How does a small protein grip a surface built from strands and loops, where exposed aromatic rings lie among charged side chains? Covering the rings can be favorable, but every polar group taken out of water needs a new partner. That is the problem posed by our target, a molybdopterin-binding protein from Eggerthellaceae, or possibly one domain of it.

The target sequence is: MKAPYVGRTGEPLVFEGYASDFDRRITAIQLSLDQGEHWTTYPVEHADADRWVYWHFAYTPREAGAYRLKVRAVNDEGACSPSPAVHAFEVLD

The starting minibinder, 92 residues long, is: QSLKELLENYPDAPMSPGDRFIIFDRGSNKKLPSYGEFSSSSDYDFAKDPIAQALMEQIIQDAIDSGNYTLLKKLLKLGKNNGIDYTEEFLQ

Modelled complex:
């Protein structure tokens, strides 16, 4: 992540990406907007270890400011990816 | 000795935990979990996604450059399982 993306309050931002743990199924994607203090868990249906998982997250910010979205994956043994992906962005009024 | 021949003989091993990854494409920041809408798919058509293909190619090249052949074998297998054969592009 080299440059911050810029959004506006009241306008949806889309985050998308992929995930794989190769030999293990990805059973959930977890998101945090509070620096990893709390994680929202989104189950991945019909997980397959041989396939990339595509994920898509739409978010409409209500306050201006600097934001960091953290994303991690959970595999079929309950282990989390060791370093979450981090996406910094700025929201303007 | 070609990279293709090296990989054919390279032993299978479990991946290092540090080689697990998420590829992430765009951004946003403050906690408002009641406003998020999430979806996922395990049958996504990666062959029609040039951004995903470019990201995979970069990760493959990084694995080659670092000599991480365990990861490289996994990446090539993942590509084939998702309809993208990188062998000709990277292994001649």
């Amino acid at each position: 992540m080299k440059a911050p993306y810029v959004g506006r309050t009241g306008e949806p931002l889309v985050f998308e990406g992929y995930a794989s743990d190769f030999d293990r199924r990805i059973t959930a994607i977890q998101l945090s907007l509070d620096q990893g203090e709390h994680w929202t868990t989104y189950p991945v249906e019909h997980a397959d270890a041989d396939r990339w998982v595509y994920w898509h997250f739409a978010y409409t910010p209500r306050e201006a400011g600097a934001y960091r979205l953290k994303v991690r994956a959970v595999n079929d043994e309950g282990a989390c990816s060791p370093s979450p992906a981090v996406h910094a962005f700025e929201v303007l009024d | 000795q070609s990279l293709k021949e090296l990989l054919e003989n390279y032993p299978d091993a479990p991946m290092s935990p540090g080689d697990r990854f998420i590829i992430f494409d765009r951004g946003s920041n403050k906690k408002l979990p009641s406003y998020g809408e999430f979806s996922s798919s395990s049958d996504y058509d990666f062959a029609k996604d040039p951004i995903a293909q470019a990201l995979m190619e970069q990760i493959i090249q990084d694995a080659i450059d670092s000599g991480n052949y365990t990861l490289l074998k996994k990446l090539l297998k993942l590509g084939k399982n998702n309809g993208i054969d990188y062998t000709e592009e990277f292994l001649q």

Each candidate makes one mutation in the template, the best design so far, and replaces it only by ranking better. However believable, all the structures and binding effects here are computed, not measured.

What does glutamate in place of Asn29 do in a binder loop? Computed binding stays about level. The asparagine has no lasting partner and the glutamate only grazes target Tyr5 and Val14, so this side chain probably contributes little.

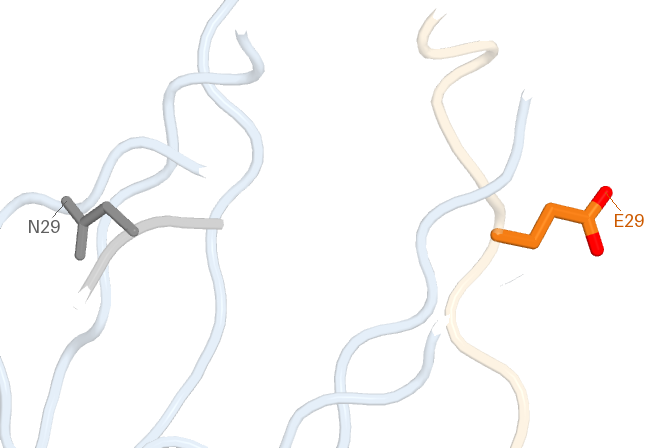
Glutamate in place of Asn29, with the old side chain gray and the new one orange; target residues, blue in other close-ups, are too distant to appear. In every panel, a dashed line is a polar contact in that particular model; the discussion ignores those that don't recur across predictions.

How does the binder's third helix take phenylalanine in place of Leu78? Predicted affinity decreases. The leucine rests against target Phe22, Arg51 and Trp52. The ring keeps those neighbors and adds Asp50, but the binder shifts, and its Ser42 and Asn81 lose backbone hydrogen bonds to target Arg51. The extra bulk may fit poorly here.

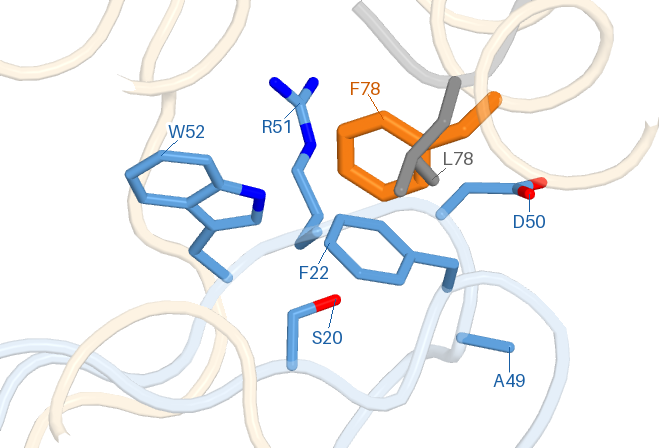
Phenylalanine in place of Leu78, with target Phe22, Asp50, Arg51 and Trp52.

What about tyrosine in place of Arg20, in a binder loop? This candidate ranks worse. A salt bridge to target Asp21 gives way to packing against target Phe22, and the aromatic contact apparently cannot repay the lost charge pair.

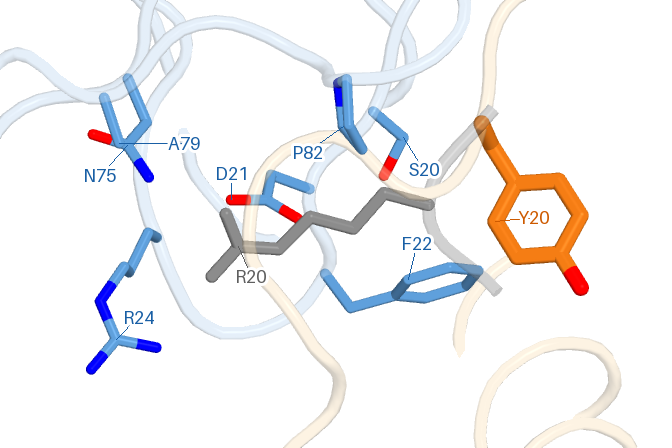
Tyrosine in place of Arg20, with target Asp21, Phe22 and Arg24.

Back on the third helix, what follows from glutamine in place of Lys74? Computed binding goes up, and the mutation enters the template. Glutamine stays against target Phe22 but gives up the lysine's salt bridge to target Asp23. Binder Arg20 now pairs with that aspartate and also hydrogen-bonds to the backbone of target Asp21. Perhaps the two positive side chains compete for one partner, and the arginine uses it better.

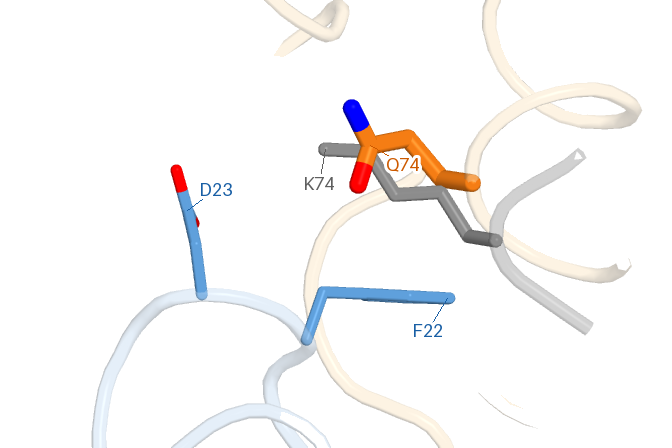
Glutamine in place of Lys74, with target Phe22 and Asp23.

On this template, how does valine in place of Arg20 fare? Predicted affinity decreases sharply. Short and uncharged, valine loses the salt bridges to target Asp21 and Asp23 and merely brushes Ser81. The binder moves, and its Phe21 lets go of target Asp21, which suggests that the arginine also holds its neighbor in position.

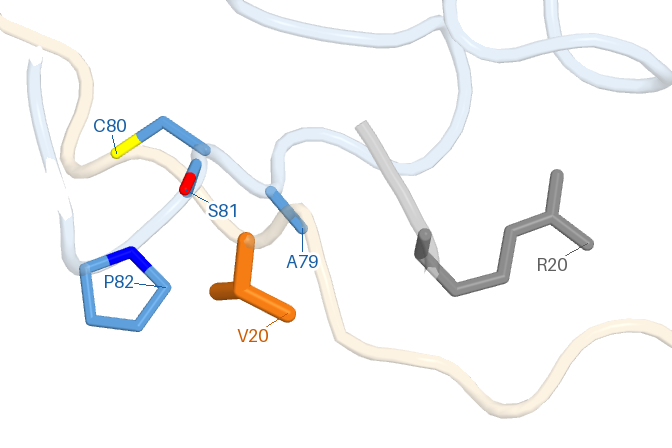
Valine in place of Arg20, with target Ala79, Cys80, Ser81 and Pro82.

What happens in the binder's first strand with valine in place of Asp25? The candidate ranks better and becomes the template. The aspartate touches and hydrogen-bonds to target His87, whereas valine nestles among target Phe15, Trp55, Val71, Ala85, Val86 and His87. Nearby, binder Gly27 and Ser28 gain backbone hydrogen bonds to the target. A greasy, strand-favoring residue probably suits this largely nonpolar patch better than a carboxylate, which is costly to strip of water.

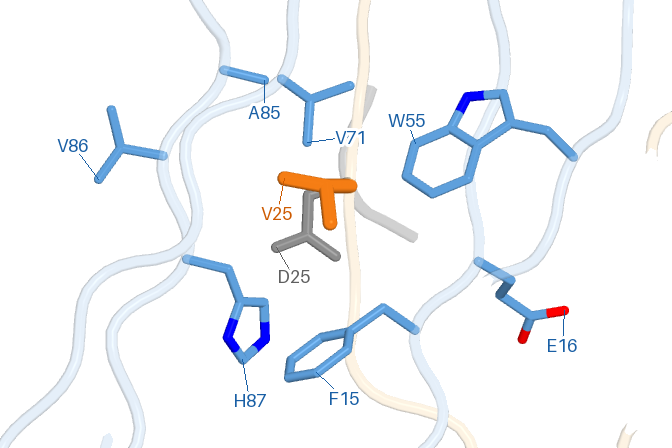
Valine in place of Asp25, with target Phe15, Trp55, Val71, Ala85 and His87.

Does histidine in place of Phe21, in the loop just before that strand, make a difference? The predicted effect is negative. Histidine adds hydrogen bonds to target Asp21 and Ser81 but loses the phenyl ring's contacts with target Ile26, Ala73 and Asn75. These particular bonds seem not to cover the lost packing.

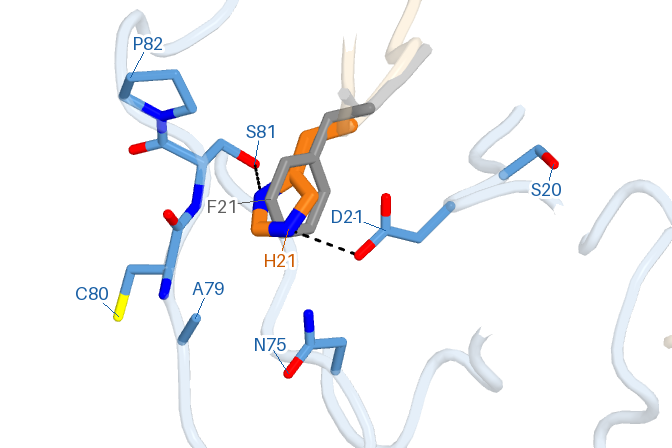
Histidine in place of Phe21, with target Asp21, Asn75, Ser81 and Pro82.

How does the first strand respond to proline in place of Gly27? The mutation is predicted to be harmless, though no improvement. Glycine's backbone hydrogen bond to target His87 disappears, while the proline ring leans on target Tyr5 and His87, plausibly an even trade.

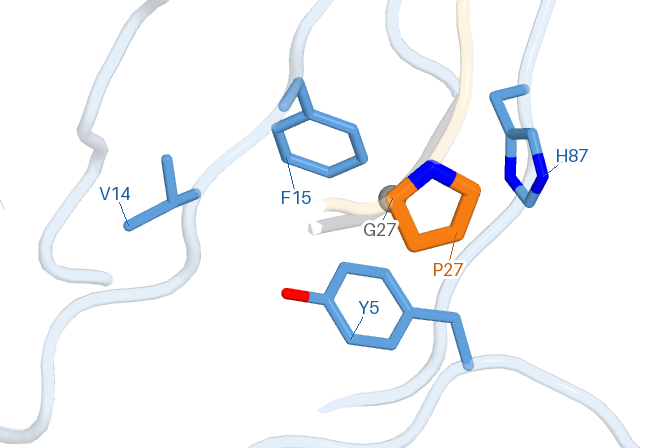
Proline in place of Gly27, with target Tyr5 and His87.

And lysine in place of Phe21? Computed binding goes down. Lysine forms a salt bridge with target Asp21 but lacks the ring's contacts with target Ile26, Ala73 and Pro82. A new charge pair need not be a net gain when packing is given up for it.

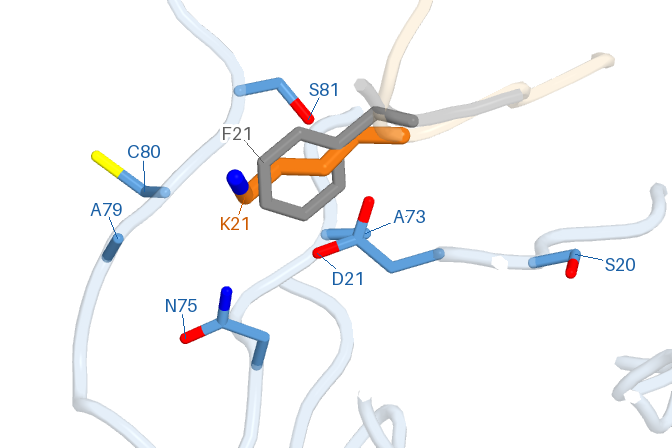
Lysine in place of Phe21, with target Asp21, Ala73, Asn75 and Ser81.

With binder Val25 now present, what comes of valine in place of Arg20? It ranks far worse again. This time valine lies against target Phe22, but the salt bridges to target Asp21 and Asp23 are gone, as is the backbone hydrogen bond from binder Phe21. The altered strand apparently cannot make up for this polar network.

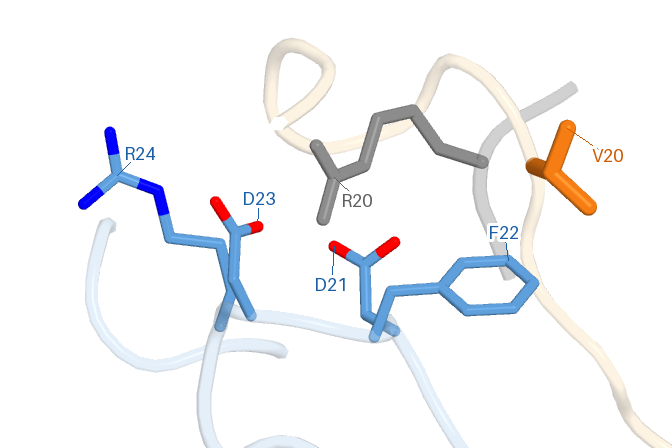
Valine in place of Arg20, with target Asp21, Phe22, Asp23 and Arg24.

What does phenylalanine in place of Glu37 do, just ahead of the binder's second strand? Predicted affinity hardly moves. The glutamate's hydrogen bond to target Tyr42 is lost, along with its packing there and on target Phe57. The backbone pairing with target Ala58 survives and may be what matters.

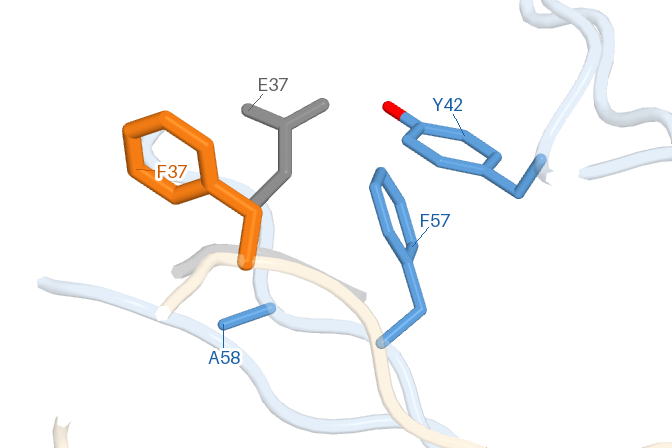
Phenylalanine in place of Glu37, with target Tyr42, Phe57 and Ala58.

Where does asparagine in place of Phe21 land? It ranks about level with the template, which keeps its phenylalanine. Asparagine covers less of the target, but hydrogen-bonds to target Ser81 and the backbones of Ala73 and Ala79. Unlike histidine and lysine, it stays in touch with target Ala73, so precise fit may matter more here than aromatic character.

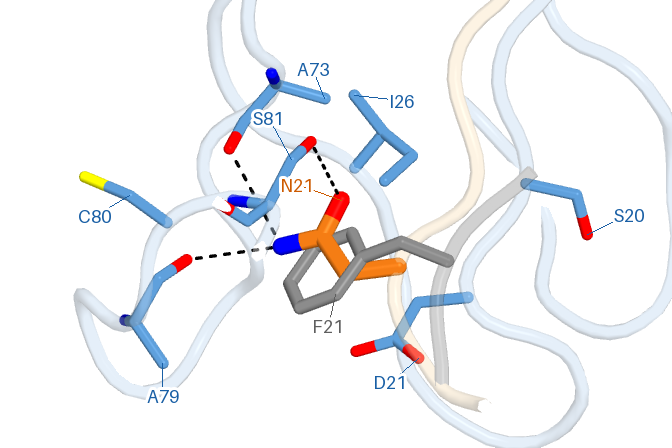
Asparagine in place of Phe21, with target Asp21, Ala73, Ala79 and Ser81.

What if the third helix carries lysine in place of Leu78? This is predicted to be harmful. Lysine hydrogen-bonds to target Ser20 and the backbones of Phe22 and Ala49, yet loses the leucine's packing against target Ser20, Asp50 and Arg51. Binder Lys77 also loses its salt bridge to target Asp50. Confining a charge beside aromatic rings may cost more than the new bonds return.

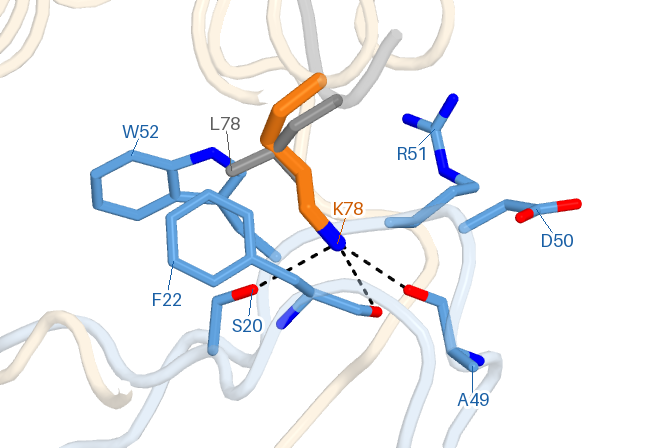
Lysine in place of Leu78, with target Ser20, Phe22, Ala49, Asp50 and Trp52.

How about arginine in place of Tyr44, in the loop after the binder's second strand? Predicted affinity increases, and the mutation is carried forward. Tyrosine simply rests on target Tyr54. Arginine keeps that contact, adds a hydrogen bond to it and reaches target Tyr18, so its long, flexible side chain may fit these rings more easily.

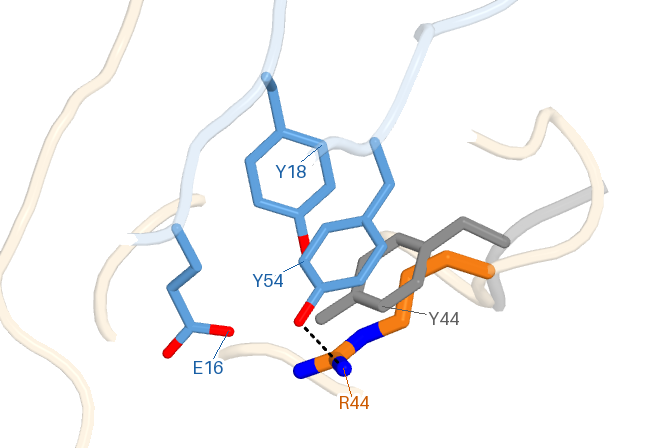
Arginine in place of Tyr44, with target Glu16, Tyr18 and Tyr54.

What is the effect of glutamate in place of Arg20? Computed binding goes down steeply. The salt bridges to target Asp21 and Asp23 vanish, and a negative charge now sits near Asp21, probably repelling it. Arginine's own closeness to target Arg24 seems a small price by comparison.

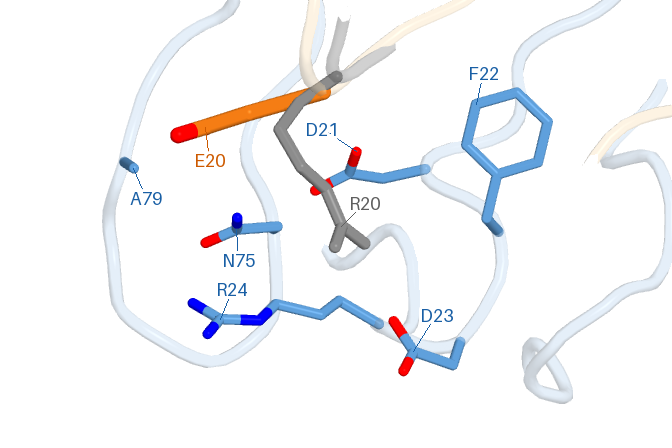
Glutamate in place of Arg20, with target Asp21, Asp23 and Arg24.

Does isoleucine in place of Arg44 change the ranking? The predicted effect is neutral, and arginine stays. Isoleucine touches target Tyr54 without the hydrogen bond or the reach to Tyr18. Those extras therefore look dispensable, and the contacts do not explain why tyrosine does less well.

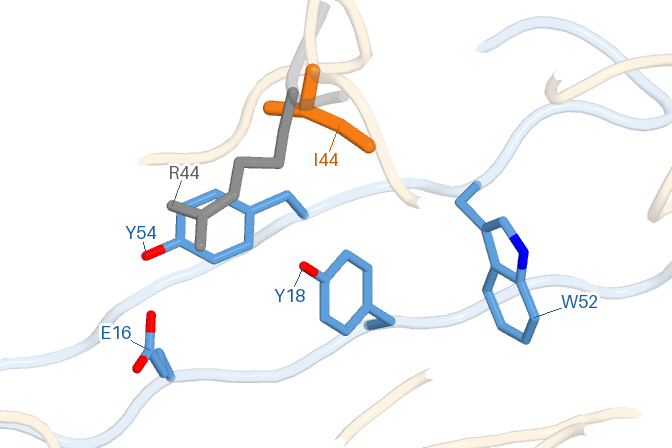
Isoleucine in place of Arg44, with target Tyr18, Trp52 and Tyr54.

How does proline in place of Gly27 behave now that the template has Arg44? Once more, computed binding holds steady. The same exchange occurs, with contact against target Tyr5 and His87 replacing the backbone hydrogen bond to that histidine.

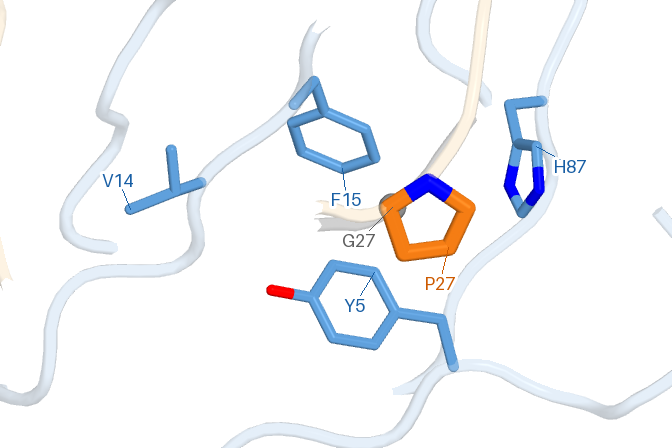
Proline in place of Gly27, with target Tyr5, Val14, Phe15 and His87.

What does glycine in place of Ser39 do to the binder's second strand? It is predicted to be harmless, with no gain. Serine's packing on target His56 goes, but the backbone hydrogen bond between the two positions remains, suggesting that the main chain does the work.

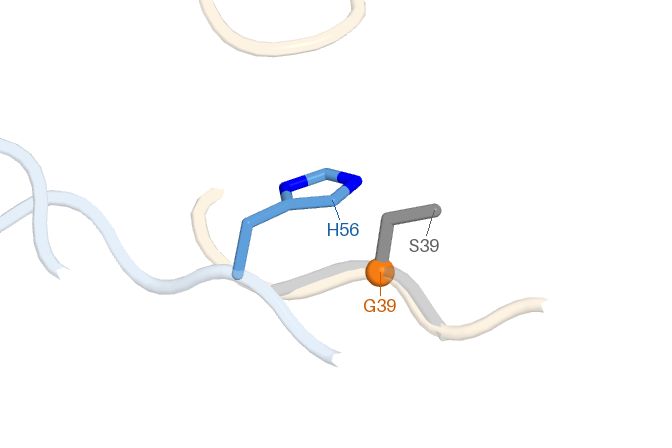
Glycine in place of Ser39, with target His56.

And what of methionine in place of Gly27? Predicted affinity is essentially unchanged, so glycine remains. Methionine preserves the backbone bond to target His87 and adds contacts with target Tyr5, Phe15 and Phe89, while binder Ser28 loses a backbone bond to target Tyr5. Why the added packing earns nothing is unclear.

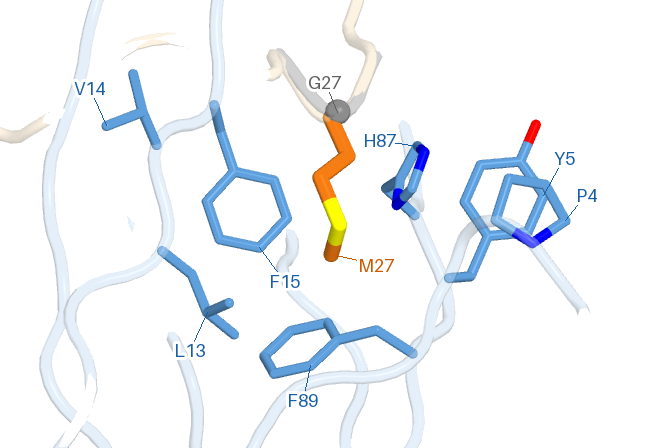
Methionine in place of Gly27, with target Tyr5, Phe15, His87 and Phe89.

The best design thus carries glutamine in place of Lys74, valine in place of Asp25 and arginine in place of Tyr44. It ranks far better than the start, and its interface is predicted with confidence.

Its sequence is: QSLKELLENYPDAPMSPGDRFIIFVRGSNKKLPSYGEFSSSSDRDFAKDPIAQALMEQIIQDAIDSGNYTLLKQLLKLGKNNGIDYTEEFLQ

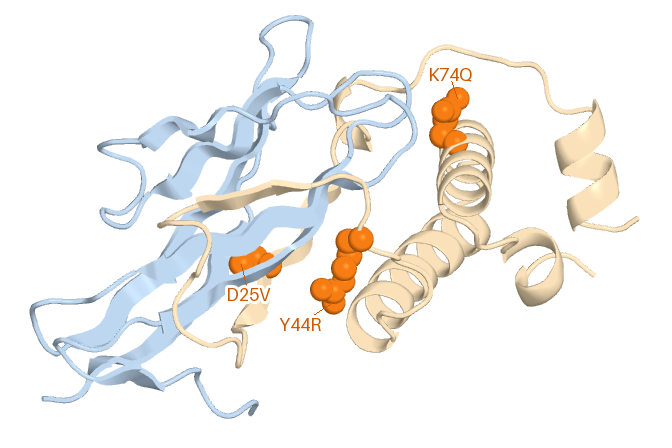
The whole final complex, with the target pale blue, the binder pale orange and the side chains that differ from the start as orange spheres.

What, then, does this target want? The predictions favor a binder whose strands pair with the target's backbone, one along target Glu16, Tyr18 and Ser20, the other along Tyr54 and His56. Among the side chains tested, they most strongly favor arginine at binder position 20, facing target Asp21 and Asp23, with neutral glutamine preferred to lysine at 74. They also favor nonpolar valine at 25 against target Trp55 and Val71, and leucine at 78 against target Phe22 and Trp52. Phenylalanine or asparagine serves at binder position 21, and arginine or isoleucine at 44, while 27, 29, 37 and 39 tolerate the mutations tried.

The predictions argue against replacing binder Arg20, especially with valine or glutamate, and against aspartate at 25, histidine or lysine at 21, tyrosine at 44, and phenylalanine or lysine at 78. On this surface, each new contact has to be weighed against those it displaces.